# A nanobody against a DUF86 protein: oily side chains among mixed charges

How does a binder cover a hydrophobic patch when charges of both signs crowd its edges? That is the problem posed by this site on a DUF86 domain-containing protein from Microthrixaceae. Aliphatic side chains lie among arginines and aspartates on a mostly helical surface, so a group that suits one residue may sit poorly beside its neighbour. All structures and binding effects here are computed, and would need testing at the bench.

Target sequence: MTPVEPNPDVVIRRLRMMRDALDTLDGFRGVDVAQLNDDPVARAAVERLLQVIVGLAFDINAHLVAKTLGRSPETGRASFHDLVEAGVLDEALAATLAPSAGLRNVLVHHYVDLRMDLIADAVRTVGDGFPAYITAVARYLDPS

Starting nanobody: EVQLVESGGGLVQAGGSLRLSCVASGISLRILPLAWYRQPPGNERDWVATIRGRRTRYADSVKGRFTVSRDNAKNTLYLQMNSLEPEDTATYYCWDDLLRIWGQGTLVTVSS

Predicted complex (target, then binder):
């Protein structure tokens, strides 16, 4: 298999979608468990935003792993560590981001007893971690 | 560390021209969505112009007078300002909309 050079426009479009979702999620920073329990519209918005952000990361990860390493990631969690091998992320950032794979699985399956404290915490952790992901990927696509 | 540094501000007579520069370090500007903002004395920052890829957009107050452009070889964003008016007096900032980074600003003063 001959690797094909990544198309930076495709990846940048997804990074901008991620930036937009992170900006919208920032409007929910400081949301507490009571607000999430009592406002099903806010809850649905937060859950969807988290799904969008992590899903975009998986799409980008799969694209970069295929273009740089010539293979597909085994899992969404592994895909962040694959980007360390590809030189896109450092080890510390990948370790910070990889747990988000578990979040997407929980949100996609719509578990009945989903704990709102985990969702409220995810707003902070996703909001803190994925801006660094955007920087790392953007630098990789066009090194100066 | 990613940094943006503006330059080219100064004192100019009404009707004059200036070109502002914003030099980036730590990242290439080539593929980034970039903008210019300005902050008149005692006021909030106002949007001036945006460049994204080949597309540019301008605030109504500067259309036809200001031109935003990018020199990828120099990793520099430019704002060419023509037909300057006293109302254009402000500190001008460049902004990277993907990474959410401001420059430190460069002061433009337009005298009557």
């Amino acid at each position: 298999m001959t690797p094909v050079e990544p198309n930076p426009d495709v990846v940048i479009r997804r990074l901008r979608m991620m930036r937009d979702a992170l900006d919208t999620l920032d409007g929910f920073r400081g949301v507490d468990v009571a607000q999430l329990n009592d406002d099903p519209v806010a809850r649905a918005a937060v859950e969807r935003l988290l799904q969008v952000i992590v899903g975009l990361a998986f799409d980008i990860n799969a694209h970069l792993v295929a273009k740089t390493l010539g293979r597909s990631p085994e899992t969404g969690r592994a895909s962040f560590h694959d980007l360390v091998e590809a030189g896109v992320l450092d080890e510390a950032l990948a370790a910070t981001l990889a747990p988000s794979a578990g979040l997407r699985n929980v949100l996609v399956h719509h578990y009945v007893d989903l704990r709102m404290d985990l969702i409220a915490d995810a707003v902070r952790t996703v909001g803190d971690g994925f801006p660094a992901y955007i920087t790392a990927v953007a630098r990789y696509l066009d090194p100066s | 560390e990613v940094q943006l540094v503006e330059s080219g501000g100064g004192l100019v007579q009404a009707g004059g021209s200036l070109r502002l520069s914003c030099v980036a370090s730590g990242i290439s500007l080539r593929i980034l969505p970039l903008a210019w903002y300005r902050q008149p004395p005692g006021n909030e920052r106002d949007w001036v112009a945006t460049i994204r890829g080949r597309r540019t957009r301008y605030a109504d107050s500067v259309k036809g007078r200001f031109t935003v452009s990018r020199d990828n070889a120099k990793n520099t964003l430019y704002l060419q300002m023509n037909s300057l008016e006293p109302e254009d007096t402000a500190t001008y900032y460049c902004w990277d909309d993907l990474l959410r980074i401001w420059g430190q600003g460069t002061l433009v003063t337009v005298s009557s």

Residues are numbered sequentially along each chain, with no antibody numbering scheme. In the starting model, the binder's CDR1 runs along target R139 and D142, with I31 reaching target I12 and L141. Binder R52 in CDR2 lies against target R16. In CDR3, L98 and L99 cover target L15, I134 and T135, while R100 pairs with target D23. Each candidate carries one or two binder mutations and is compared with the current lead, initially this starting design.

## The acidic edges: CDR2 and CDR3

The interface after G53→R is plausibly more stable. The binder's glycine makes no steady contact, whereas arginine forms a salt bridge with target D9, and binder I31 now also touches target P8. A long cationic side chain seems to reach a carboxylate that glycine leaves unused. This candidate becomes the current lead.

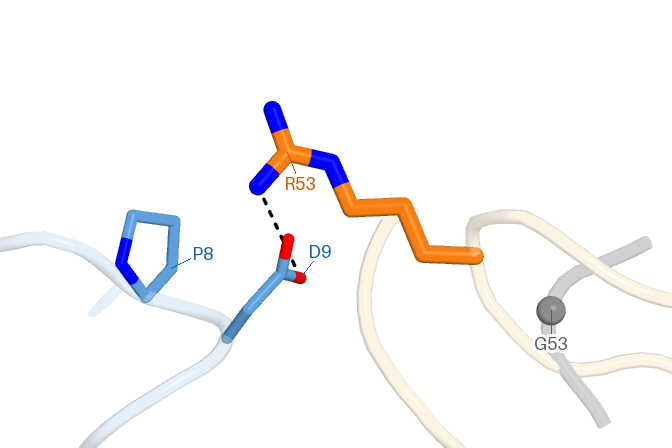
G53→R beside target P8 and D9, with the old side chain in gray, the new one in orange and target residues in blue. These views use one predicted model apiece and draw its polar contacts as dashes; a bond that most other predictions lack is treated as absent in the text.

With R100→Y, the binder is predicted to bind much more loosely. In the lead, R100 lies against target R19, tolerating the like charge while bridging to target D20 and D23. The tyrosine variant cannot be placed reliably. Losing those ion pairs may contribute, but without a dependable structure the cause stays open. The lead is unchanged.

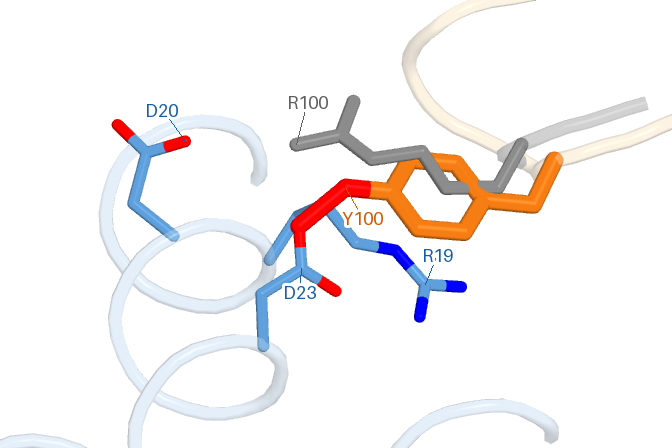
R100→Y with target R19, D20 and D23.

G26→L + R100→Y, placed in the current lead, shifts predicted binding sharply for the worse. Binder G26 normally hydrogen-bonds to target R139 through its backbone, and R100 again gives up its aspartate partners. Neither new residue has a trustworthy position. Since the tyrosine does badly alone, we learn only that the leucine fails to rescue it, and both are dropped.

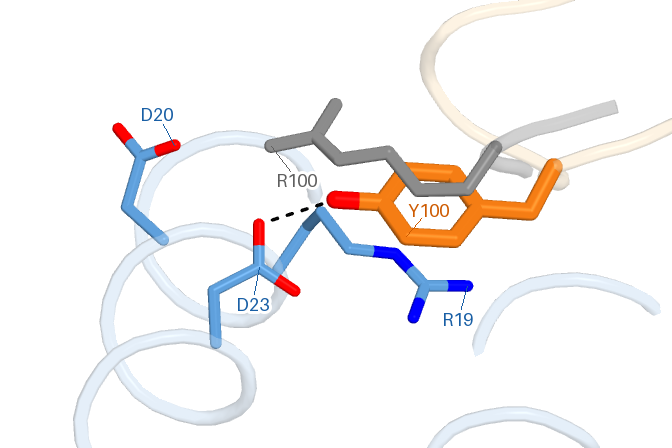
The R100→Y mutation of this pair, near target R19, D20 and D23.

Per the model, R53→K probably lowers affinity. Lysine keeps the positive charge, yet the salt bridge to target D9 gives way to an uncertain pose. Charge alone is apparently insufficient, and arginine's extra reach and broad, hydrogen-bonding guanidinium may be what fits. Arginine stays.

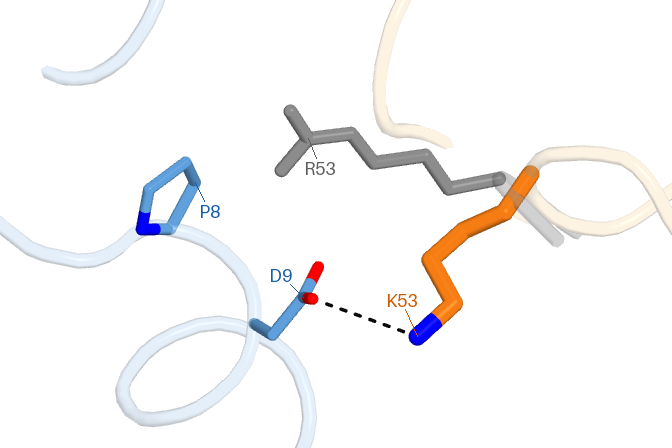
R53→K near target P8 and D9.

R53→T leaves an interface that is plausibly less stable. Threonine still touches target D9 and hydrogen-bonds to it, but a short neutral side chain seems a weaker partner for this carboxylate than arginine. The lead keeps R53.

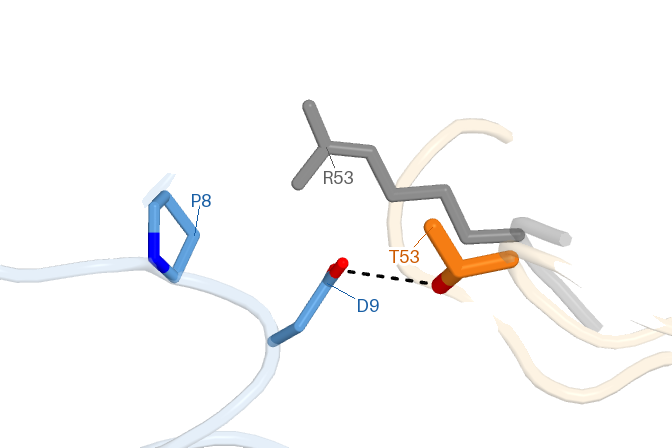
R53→T near target P8 and D9.

## The hydrophobic centre and its border

The L98→F binder is expected to hold the target far more loosely. Binder L98 nestles among target L15, R16 and I134, and the phenylalanine variant yields no convincing arrangement. Both residues are hydrophobic, so I suspect shape: a larger, rigid ring may not fit where branched leucine does. Leucine is retained.

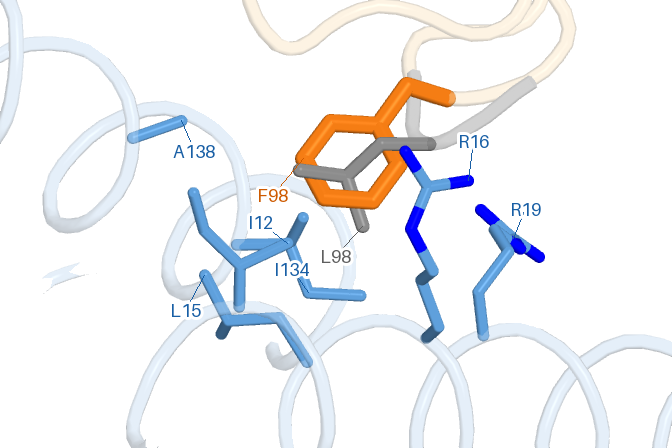
L98→F among target I12, L15, R16, R19, I134 and A138.

Introducing I31→L + R52→W shifts computed binding favorably. Leucine touches the same target residues as isoleucine: P8, I12, L141 and D142. The visible change is at binder position 52, where an arginine pressed against target R16 becomes a tryptophan resting on target I12 and R13. Binder D97 also gains a salt bridge to R16. Relieving repulsion and covering more nonpolar surface would make sense of the gain, although neither mutation is tested alone. Both enter the current lead.

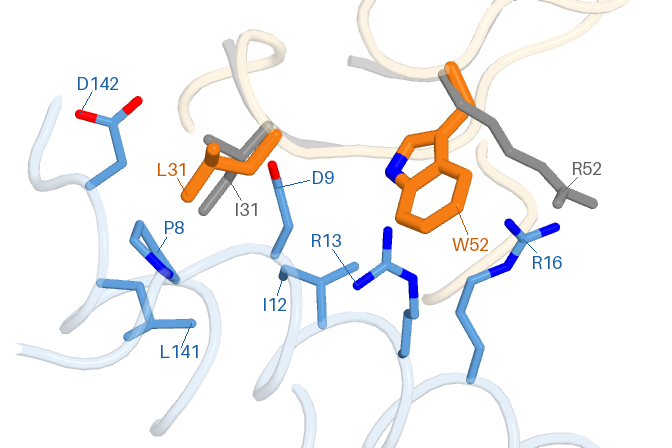
I31→L + R52→W with target P8, D9, I12, R13, R16, L141 and D142.

According to the model, R100→L probably cuts affinity steeply. Leucine cannot reproduce the binder arginine's salt bridges to target D20 and D23, and no dependable pose emerges to show it offering anything in return. It is not carried forward.

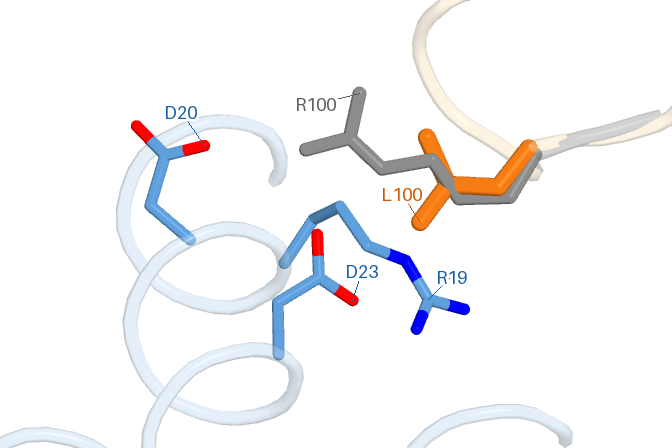
R100→L near target R19, D20 and D23.

## Along CDR1

The complex is plausibly more stable after L29→I. Neither residue makes steady contact with the target, so the contacts do not explain the gain. A β-branched side chain might help shape the binder's loop, but that is conjecture. I29 joins the current lead.

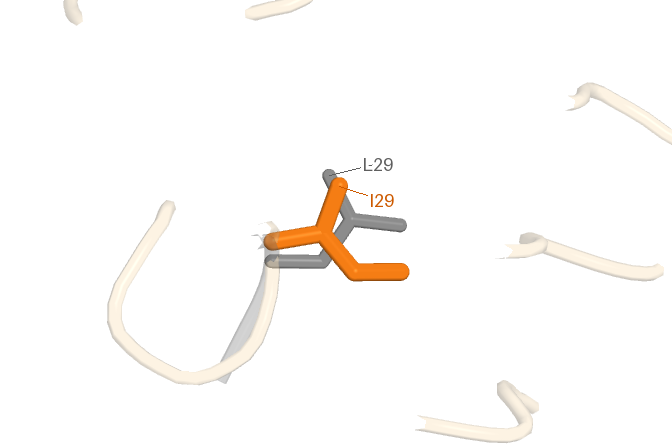
L29→I on the binder, with no target residue close enough to be drawn.

With L32→F, predicted binding is much looser. Binder L32 only grazes target A138, while phenylalanine packs against both A138 and I12. Elsewhere, however, binder W52 loses target I12 and R13, and binder I27 loses target R139. The ring appears to win its contacts by displacing its neighbours, and the lead keeps leucine.

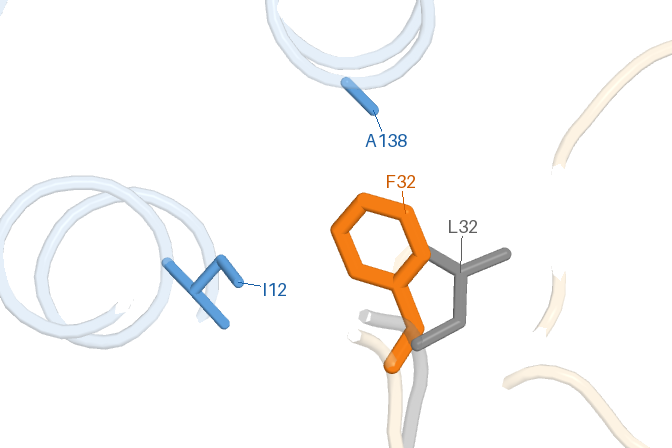
L32→F beside target I12 and A138.

Putting R30→W into the lead moves modelled binding strongly in the unfavorable direction. The binder's arginine lies against target D142 and forms a salt bridge with it. Tryptophan instead settles on target P8 and P143, and packing against prolines seems poor compensation for the ion pair. R30 remains.

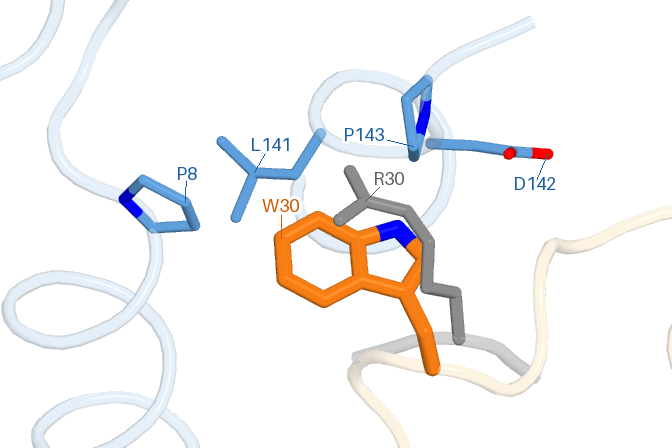
R30→W with target P8, L141, D142 and P143.

## Charge pairs across the site

The model suggests that D97→Y greatly lowers affinity. Binder D97 supplies the counter-charge to target R16, which lies right beside the hydrophobic contacts. Tyrosine removes that charge and adds bulk, and its position is unresolved, so either change could matter. The aspartate stays.

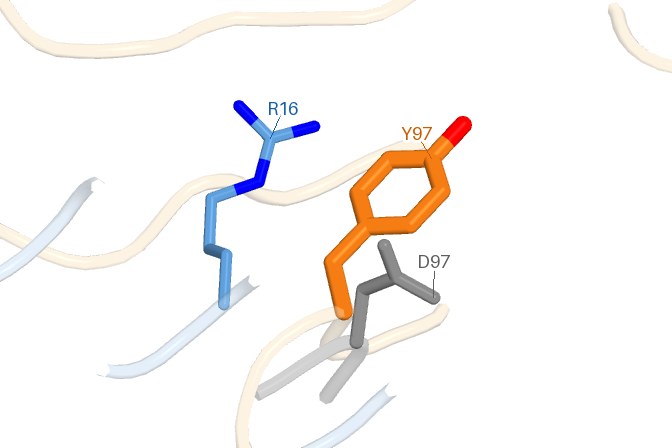
D97→Y beside target R16.

After R53→D + R100→K, the interface is plausibly far less stable. Binder position 53 switches partners, from target D9 to a salt bridge with target R13. Lysine at 100 remains against target R19 and keeps the bridge to D23, but loses D20.

The changes spread further. Binder R30 and L31 pick up target D9 but lose their packing on target D142 and L141 respectively. Binder I27 leaves target R139, and binder D97 comes close to the like-charged target D23. It looks as though the binder shifts to a poorer fit despite its new salt bridges. The cost cannot be divided between the two mutations, and neither is kept.

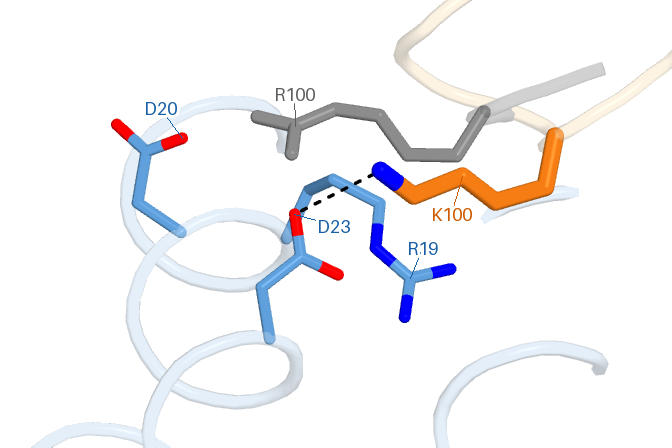
The R100→K mutation of this pair, near target R19, D20 and D23.

The S28→D + R55→S binder is predicted to bind far more loosely. Binder S28 hydrogen-bonds to target D142, and binder R55 sits near the like-charged target R13. Removing the latter charge looks reasonable, but aspartate at 28 would set one carboxylate against another. That repulsion is my suspect, though the mutations come together and neither is placed with confidence. The lead stands.

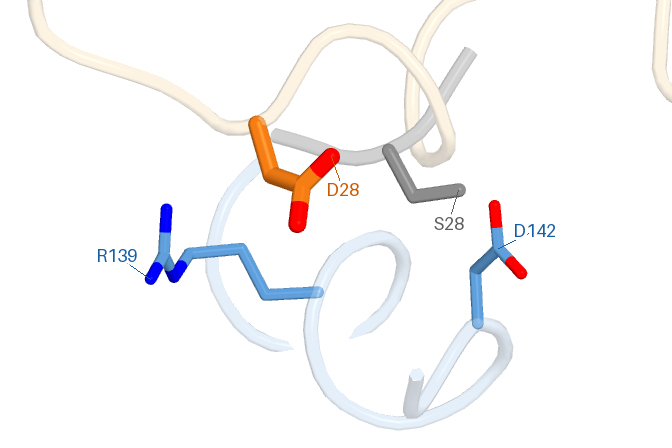
The S28→D mutation of this pair, near target R139 and D142.

G26→Q + L31→R, added to the lead, shifts computed binding very unfavorably. Glutamine preserves the backbone hydrogen bond to target R139 and adds another. Arginine at 31 still touches target P8, I12 and D142 and forms salt bridges to D9 and D142, but loses target L141. Binder S28 also loses its hydrogen bond to D142. A charge may be costly in this largely nonpolar niche, even with partners nearby, although the glutamine could share the blame. Both are discarded.

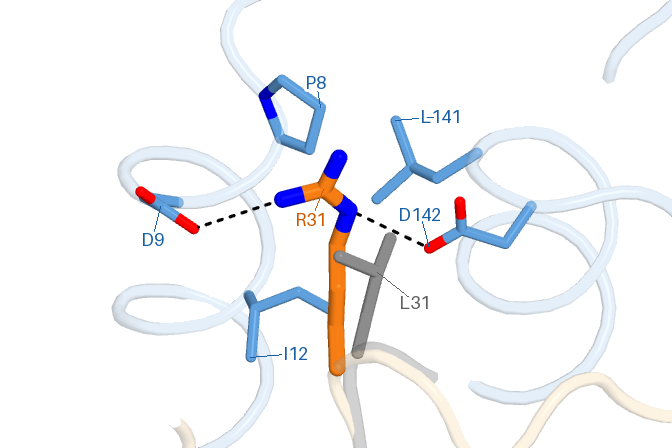
The L31→R mutation of this pair, among target P8, D9, I12, L141 and D142.

Per the model, D97→N probably lowers affinity by a wide margin. Asparagine is almost the size of aspartate but neutral. It loses the salt bridge to target R16 and merely brushes target R19, while binder R100 loses its bridge to target D20. Taken with the tyrosine result, this points to the negative charge as what matters at binder position 97. D97 is kept.

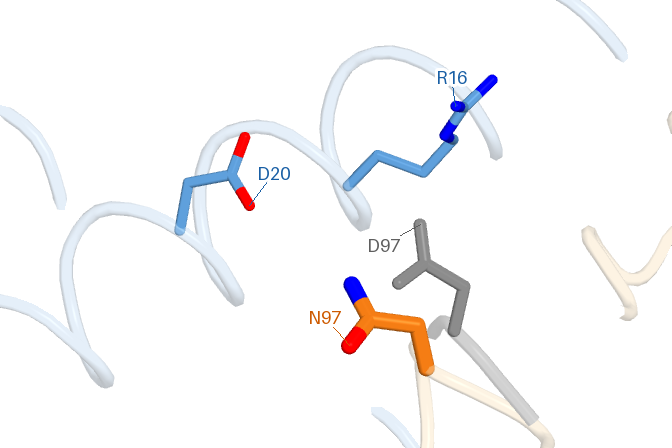
D97→N near target R16 and D20.

## The patch around target R19

The interface with R100→M is plausibly much less stable. Methionine has some of arginine's length and flexibility, but cannot form its salt bridges to target D20 and D23. No reliable pose is found, and a flexible chain alone seems inadequate here. The lead retains arginine.

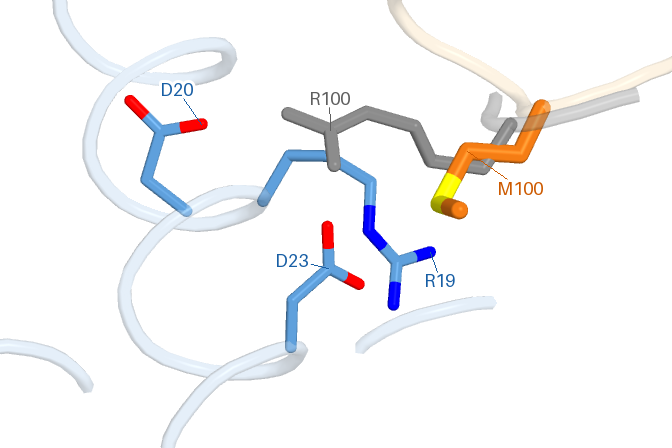
R100→M near target R19, D20 and D23.

With S28→T + R100→F, the binder is expected to bind about as well as the current lead. Threonine keeps serine's hydrogen bond and packing with target D142 and adds a hydrogen bond to its backbone. Phenylalanine gives up both salt bridges but packs on target R19 and D23, without arginine's like-charge penalty.

A positive charge at binder position 100 is therefore not indispensable in the model. The ring's packing may compensate, or the threonine may offset a loss, and this pair cannot distinguish the two. Nor do the contacts explain why tyrosine fares so differently. With no clear gain, the lead is unchanged.

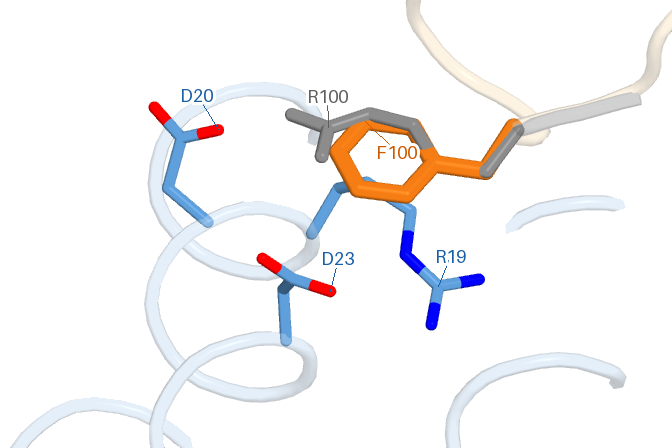
The R100→F mutation of this pair, with target R19, D20 and D23.

## The resulting complex

The best design carries L29→I + I31→L + R52→W + G53→R. It is predicted to bind far better than the starting nanobody, with moderate confidence in the modelled interface.

Final nanobody: EVQLVESGGGLVQAGGSLRLSCVASGISIRLLPLAWYRQPPGNERDWVATIWRRRTRYADSVKGRFTVSRDNAKNTLYLQMNSLEPEDTATYYCWDDLLRIWGQGTLVTVSS

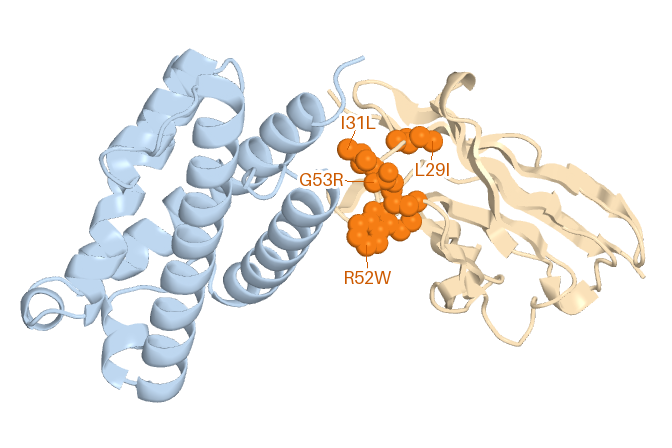
The whole final complex, with the target in pale blue, the binder in pale orange and side chains that differ from the start as orange spheres.

## What this target wants

The predictions favor a closely fitted hydrophobic centre. Binder L31 covers target P8, I12 and L141, while L98 and L99 cover target L15, I134 and T135. Tryptophan at binder position 52, introduced together with L31, extends that cover over target I12 and R13. Isoleucine is preferred to leucine at binder position 29, for reasons the contacts do not reveal.

Around this centre, the models favor specific polar partners: binder R53 for target D9, binder D97 for target R16, and binder R30 with a small hydroxyl side chain at 28 for target D142. Binder G26 and I27 rest against target R139. Arginine is the best-supported choice at binder position 100, facing target D20 and D23, though phenylalanine does about as well when accompanied by T28.

The predictions argue against aromatic rings at binder positions 30, 32, 97 and 98, neutralizing 97, lysine or threonine at 53, and tyrosine, leucine or methionine at 100. More tentatively, since the evidence comes from paired mutations, they disfavor an acid at 28 or 53 and arginine at 31. Throughout, judge a new contact by what it displaces, because several candidates add contacts and still lose predicted affinity.